# A helical minibinder against DNA polymerase III subunit chi

The target is DNA polymerase III subunit chi from Aliidiomarina: MARAPEVTFYLLSQADEQAWLAQVCTLVTSQFSQRRKVAIRARSQEQAESIDELLWQQPTDRFIPHNLLGEGPAGGAPVVIGWDQPAEAFGYGRQVVINLANDSAPFLRGTQHIIDFVPAQDADKELARERFRNYRRSGANIETVPLQQD

The starting binder has 71 residues: SLIEEIAAALKEEVAEKAEGKSPKERYKIAAKIFREMRKELRAAGASPEQIREFVSIRQDYMKELFKAIKQ

Predicted starting complex, target first:
Amino acid sequence: MARAPEVTFYLLSQADEQAWLAQVCTLVTSQFSQRRKVAIRARSQEQAESIDELLWQQPTDRFIPHNLLGEGPAGGAPVVIGWDQPAEAFGYGRQVVINLANDSAPFLRGTQHIIDFVPAQDADKELARERFRNYRRSGANIETVPLQQD
Amino acid sequence: SLIEEIAAALKEEVAEKAEGKSPKERYKIAAKIFREMRKELRAAGASPEQIREFVSIRQDYMKELFKAIKQ
Repeated sequence: MARAPEVTFYLLSQADEQAWLAQVCTLVTSQFSQRRKVAIRARSQEQAESIDELLWQQPTDRFIPHNLLGEGPAGGAPVVIGWDQPAEAFGYGRQVVINLANDSAPFLRGTQHIIDFVPAQDADKELARERFRNYRRSGANIETVPLQQD
Repeated sequence: SLIEEIAAALKEEVAEKAEGKSPKERYKIAAKIFREMRKELRAAGASPEQIREFVSIRQDYMKELFKAIKQ
């Protein structure tokens, strides 16, 4: 019987997308440094493209191969970024899923950890509460962590 | 291929604009130039195969430039 992944919700203090995406790049870097394959679910194509370009510039001390879904090699890069593709498009073996999307991240085969966010805006908080309930109903162990944005 | 020719021209542009600049500055210049060309290829209707080829070349090239920063 497959276990549900661990889920971490980072509490965002400000409605600043630029700061949010910079923190996403920091989280990607941490997971890549642990030799984990990462899938990122963005809210939109525009957001996915923004993350894709930011990862060329951050981190400055590490090179992280990455691509948008459908633009990379057949075996996939260590980091892949999608927005509205179905779960199957991410393939298998993504140990970490970073979810910026409004709906719950699917439990992909091989995923050990889902990273999600509670945005500062009230409407987005309502959607995050729904995701929290979905993960809990599915049996995930959920941790909530404050995230400082500067 | 056409993508290879485009990428070669971009690498020449990077070399020209980064003349006399640090490896970190060269990396930033290359990132900007390749970003803009990817946008242009998408806007011009480049096929998914062409985009994948461009992205592959970009990754290999950017990895080489990054190695120079690590010295």

The site runs from a target helix bearing Asp52, Glu53 and Trp56, through a loop from Thr60 to Phe63 and a short strand, to a loop from Gly70 to Pro73. The binder meets it with helices 2 and 3. All structures and outcomes here are computed rather than measured, with each change judged by how a model rates the predicted interface. Every round alters binder residues in the current lead, the best design so far.

## The acidic patch and Trp56

Round 1 puts tyrosine in place of Arg42, Ile51 and Gln59, and the prediction is a severe loss of affinity. In the starting design, Arg42 pairs with the target's Glu49 and Glu71, Ile51 rests on Glu71, and Gln59 touches Trp56 and hydrogen-bonds to the His66 backbone. The variant cannot be placed reliably on the target, so its contacts offer no explanation.

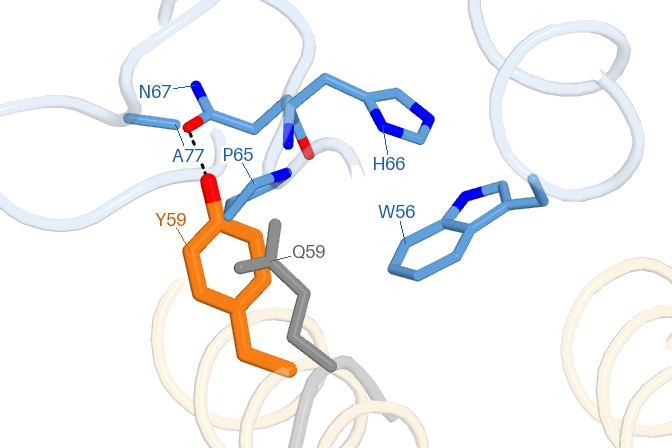
Tyrosine (orange) in place of Gln59 (gray), with the target's Trp56, Pro65, His66 and Asn67 in blue. Only one of the repeated predictions is pictured each time, with dashes for its possible hydrogen bonds; the text goes by what most predictions agree on, which may be fewer bonds.

In round 2, with leucine in place of Arg35, lysine in place of Arg42 and glutamate in place of Lys63, the binder is expected to bind more avidly. Leu35 keeps the contact with the target's Glu53 and adds Trp56, a natural partner for a hydrophobic side chain. Lys42 pairs with Glu71 but not Glu49, and Glu63 lies against the target's Phe63 as the lysine did. The replacements share the credit, and all are carried forward.

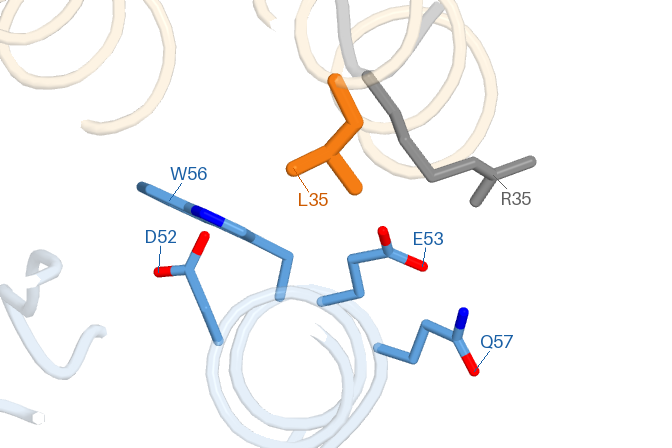
Leucine in place of Arg35, beside the target's Asp52, Glu53 and Trp56.

The round 3 variant, phenylalanine in place of Tyr27, is predicted to bind about as strongly as the current lead. The tyrosine only grazes the target's Trp56 and Phe63, while phenylalanine settles against Trp56. The hydroxyl appears dispensable, but with no gain the tyrosine stays.

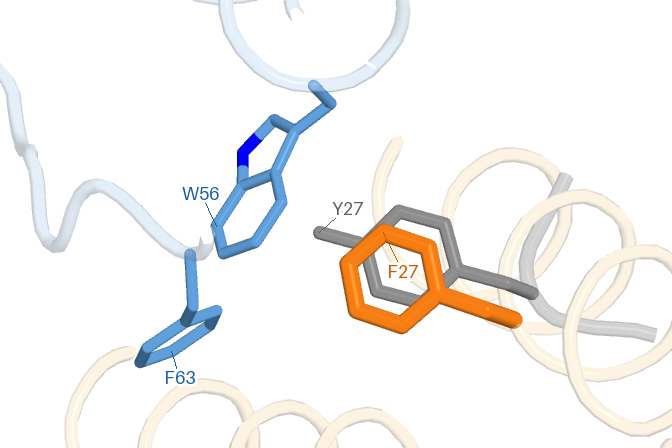
Phenylalanine in place of Tyr27, near the target's Trp56 and Phe63.

Round 4 brings phenylalanine in place of Lys42, serine in place of Val55 and leucine in place of Met62, which together compromise predicted affinity. Phe42 cannot keep the salt bridge to the target's Glu71, Ser55 is as marginal a contact as the valine, and Leu62 still covers Trp56 and Phe63. The lost charge is a plausible cause, though it is not isolated.

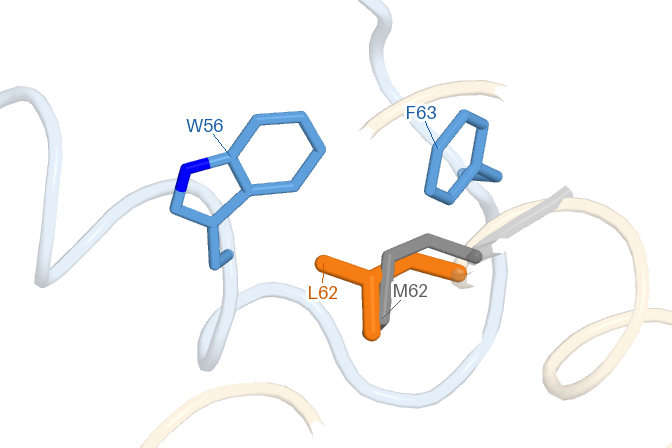
Leucine in place of Met62, against the target's Trp56 and Phe63.

## Helix 3 and the surface around Phe63

In round 5, with serine in place of Arg58 and isoleucine in place of Phe66, the modelled binder holds less tightly. Position 58 still touches the target's Trp56. Phe66 spans the target's Asp61, Arg62 and Phe63, whereas isoleucine misses Asp61. That shorter reach may matter, but either replacement could be responsible.

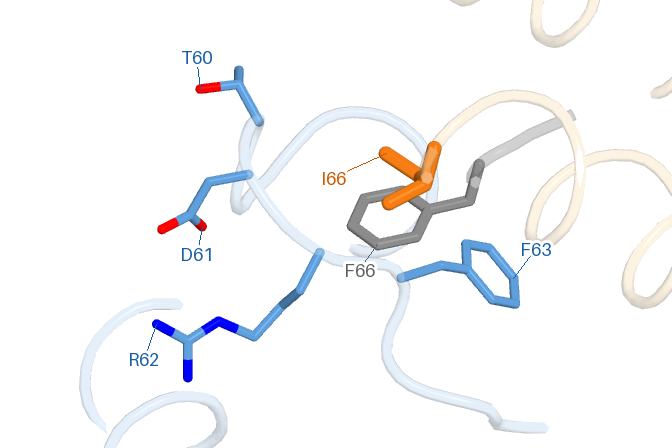
Isoleucine in place of Phe66, at the target loop from Thr60 to Phe63.

The round 6 variant, methionine in place of Phe66, is predicted to bind far less strongly. Methionine touches the same target residues, so the contacts alone do not explain this. A flat, rigid ring may fit the loop better than a flexible chain.

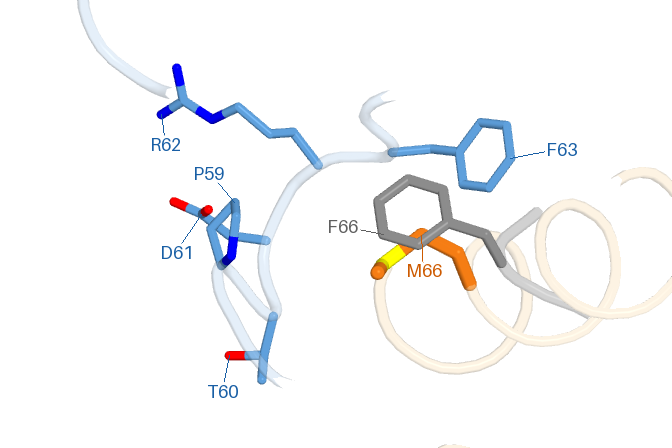
Methionine in place of Phe66, beside the target's Asp61, Arg62 and Phe63.

Round 7, leucine in place of Gln59, boosts computed affinity. In the current lead the glutamine leans on the target's Phe63, while leucine reaches Trp56, Pro65 and Pro73. These nonpolar rings probably suit a compact hydrophobic side chain better than an amide. Leu59 is carried forward.

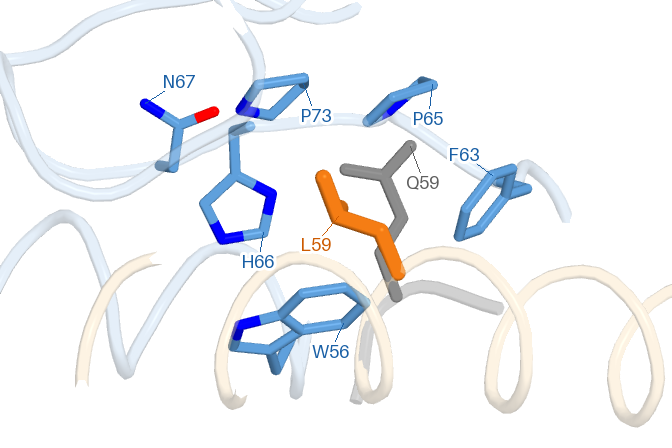
Leucine in place of Gln59, among the target's Trp56, Phe63, Pro65 and Pro73.

In round 8, with glutamine in place of Met62 and glutamate in place of Phe66, the binder is expected to bind less avidly. Gln62 touches the target's Phe63 as well as Trp56. Glu66 hydrogen-bonds to the Phe63 backbone but gives up the packing on Asp61 and Arg62. Both put polar groups against aromatic surface, which may be the cost.

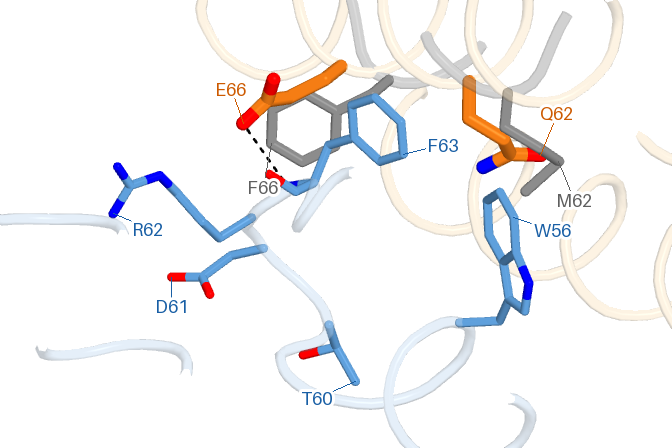
Glutamate in place of Phe66 and glutamine in place of Met62, near the target's Trp56, Arg62 and Phe63.

The round 9 variant, threonine in place of Ser56 and methionine in place of Arg58, is predicted to bind more strongly. Threonine, like serine, only brushes the target's Gly72 and Pro73, and Met58 loses the arginine's hold on Trp56. The benefit may be indirect: the binder's Phe34 now meets Trp56 and its Arg38 pairs with Asp52, although other salt bridges lapse. Both replacements join the current lead.

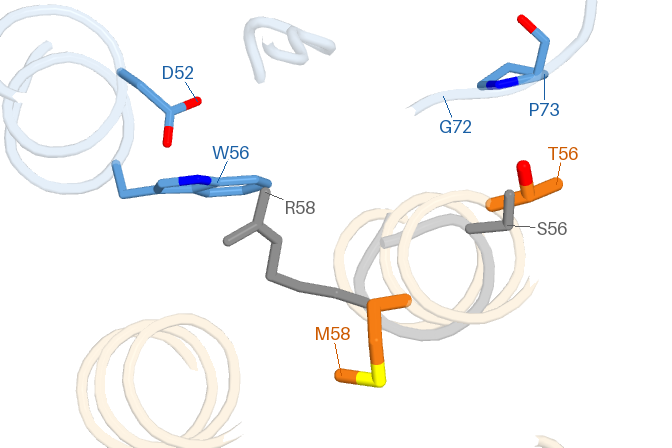
Threonine in place of Ser56 and methionine in place of Arg58, with the target's Asp52, Trp56, Gly72 and Pro73.

Round 10, histidine in place of Phe66, lowers predicted affinity. Histidine stays against the target's Arg62 and Phe63 but loses Asp61. A smaller, more polar ring seems only a partial substitute.

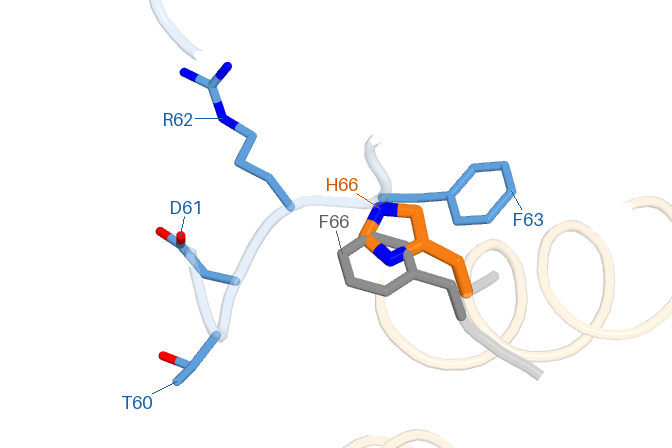
Histidine in place of Phe66, beside the target's Asp61, Arg62 and Phe63.

## The Glu71 loop and the aromatic patch

In round 11, with tryptophan in place of Phe34 and leucine in place of Arg52, the modelled binder holds far less tightly. Trp34 does not keep the phenylalanine's contact with the target's Trp56, and Leu52 shifts from Gly70 and Glu71 to Gly72. Either disturbance could account for the loss.

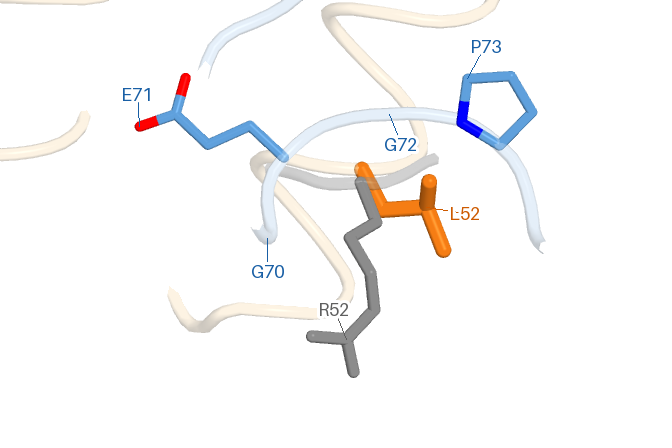
Leucine in place of Arg52, at the target loop from Gly70 to Pro73.

The round 12 variant, asparagine in place of Val55, is predicted to bind much less strongly. Valine by now nestles against the target's Glu71 and Gly72, while asparagine hydrogen-bonds to the Glu71 side chain and backbone. Meanwhile the binder's Arg38 loses Glu71, and its Tyr27 and Ala31 leave Trp56. The new bonds apparently come at the expense of the wider fit.

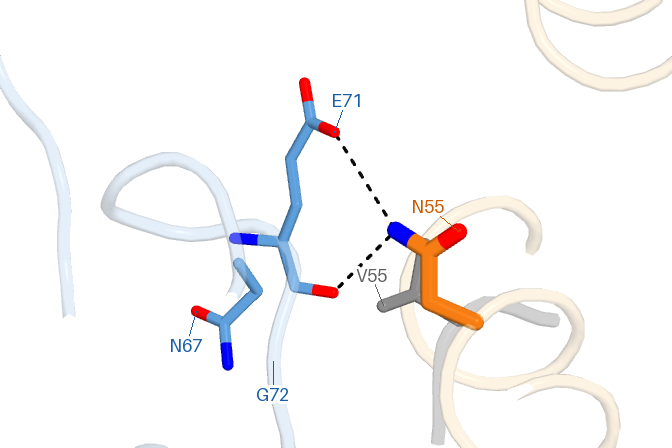
Asparagine in place of Val55, near the target's Asn67, Glu71 and Gly72.

Round 13, glutamine in place of Met62, this time alone, compromises computed affinity. Both side chains touch the target's Trp56 and Phe63, so the difference is probably chemical: an amide is costlier than a thioether to bury against aromatic rings.

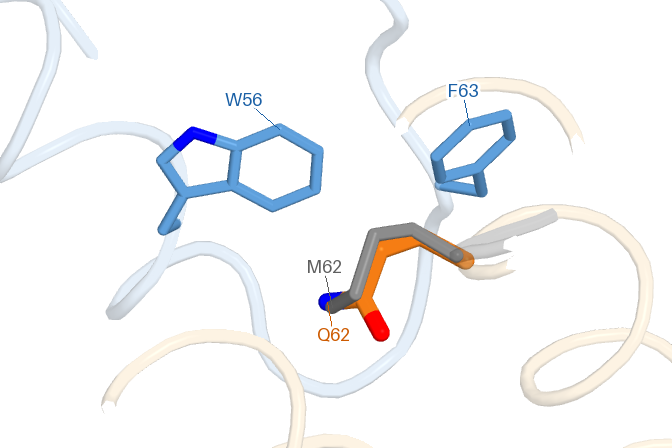
Glutamine in place of Met62, against the target's Trp56 and Phe63.

In round 14, with histidine in place of Arg52, the binder is expected to bind less avidly. Histidine hydrogen-bonds to the backbone of the target's Gly72 and touches Pro73, but abandons Gly70 and Glu71, as leucine did. Arginine's length and charge may better suit that acidic part of the loop.

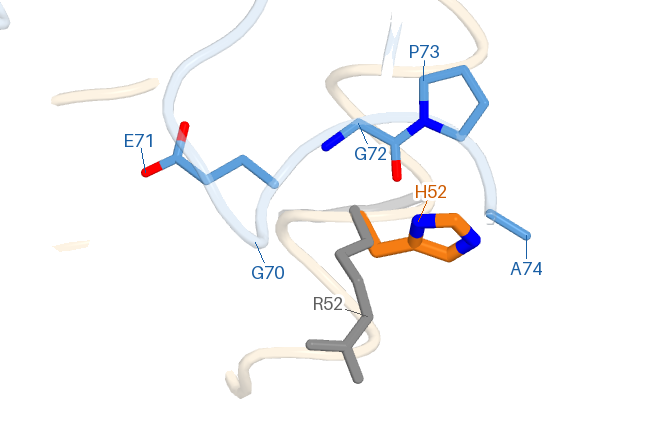
Histidine in place of Arg52, along the target's Gly70, Glu71, Gly72 and Pro73.

The round 15 variant, lysine in place of Phe66, is predicted to bind far less strongly. Lysine hydrogen-bonds to the backbone of the target's Arg62 and still touches Phe63, but loses Asp61. Again, nothing seems to make up for the broad phenyl ring.

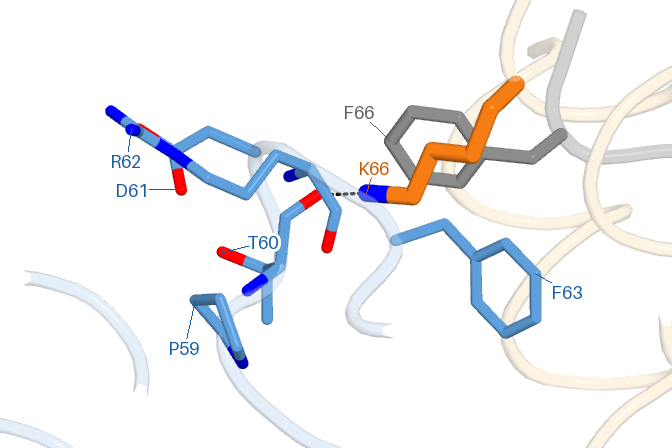
Lysine in place of Phe66, beside the target's Asp61, Arg62 and Phe63.

## The face of helix 2

Round 16, histidine in place of Lys24, leaves predicted affinity essentially unchanged. Each merely skims the target's Thr60, as befits a peripheral position, and the lysine stays.

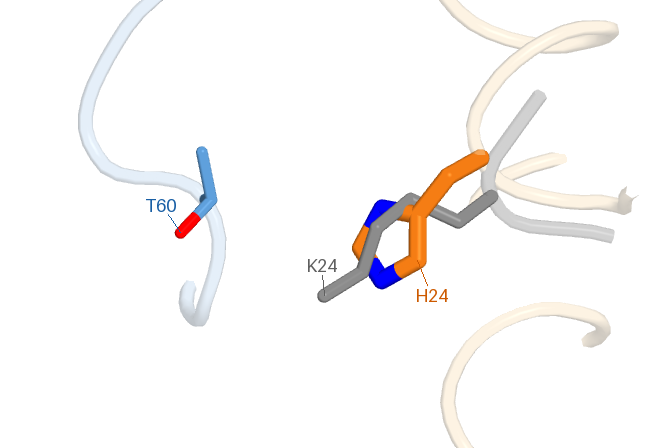
Histidine in place of Lys24, near the target's Thr60.

In round 17, with phenylalanine in place of Arg38 and tyrosine in place of Glu63, the modelled binder holds much less tightly. Tyr63 keeps the contact with the target's Phe63, but Phe38 forfeits the salt bridges to Asp52 and Glu71, and the binder's Tyr27, Ala31 and Phe34 come off Trp56. Arg38 may anchor helix 2, though the tyrosine could also contribute to the loss.

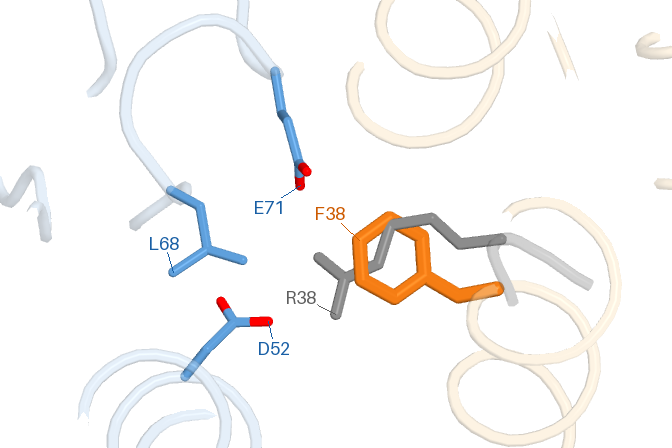
Phenylalanine in place of Arg38, with the target's Asp52, Leu68 and Glu71.

The round 18 variant, glutamine in place of Leu35, valine in place of Thr56 and leucine in place of Met62, is predicted to bind about as strongly. Gln35 trades packing on the target's Glu53 and Trp56 for hydrogen bonds to Asp52 and Trp56. Val56 settles on Pro73, and Leu62 preserves the aromatic contacts. Gains and losses may cancel, and the current lead stands.

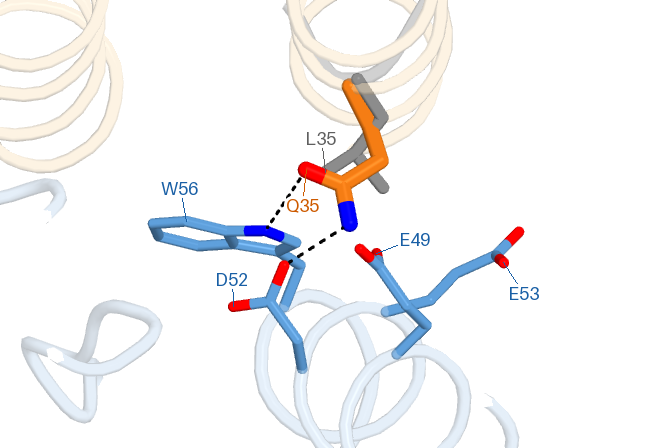
Glutamine in place of Leu35, near the target's Asp52, Glu53 and Trp56.

## What the target wants

The best design comes from round 9, and carries Leu35, Lys42, Thr56, Met58, Leu59 and Glu63 as its replacements: SLIEEIAAALKEEVAEKAEGKSPKERYKIAAKIFLEMRKELKAAGASPEQIREFVTIMLDYMEELFKAIKQ

Its interface is modelled with confidence, and its predicted binding is far better than the starting design's.

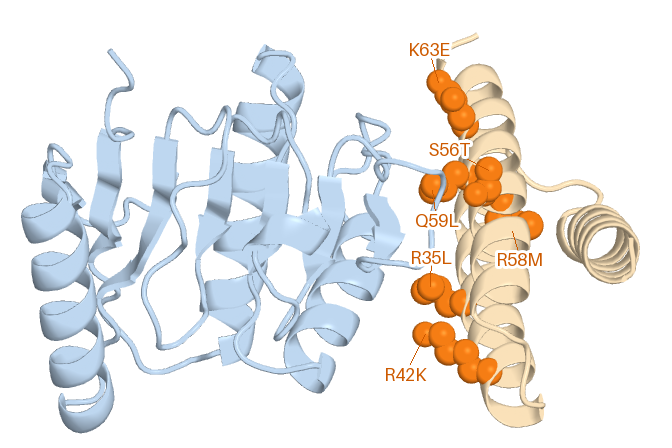
The final complex, with the target pale blue, the binder pale orange and the side chains that differ from the start as orange spheres.

The predictions favor a largely hydrophobic cover for the target's Trp56 and Phe63, supplied by the binder's Tyr27, Ala31, Phe34, Leu35, Leu59 and Met62. Leucine beats glutamine at 59, as methionine does at 62. Position 27 accepts phenylalanine, and positions 35 and 62 tolerate glutamine and leucine respectively in one combination. At binder position 66, against the target's Asp61 to Phe63, phenylalanine outperforms everything tried.

On the acidic side, the predictions favor positive charges at binder positions 38 and 42, facing the target's Asp52 and Glu71, although that evidence comes from combined replacements. Along the Glu71 loop they prefer the binder's long Arg52 and small, nonpolar Val55. They argue against swapping those charges for aromatic rings, and against trading snug packing for hydrogen bonds at positions 52, 55 and 66.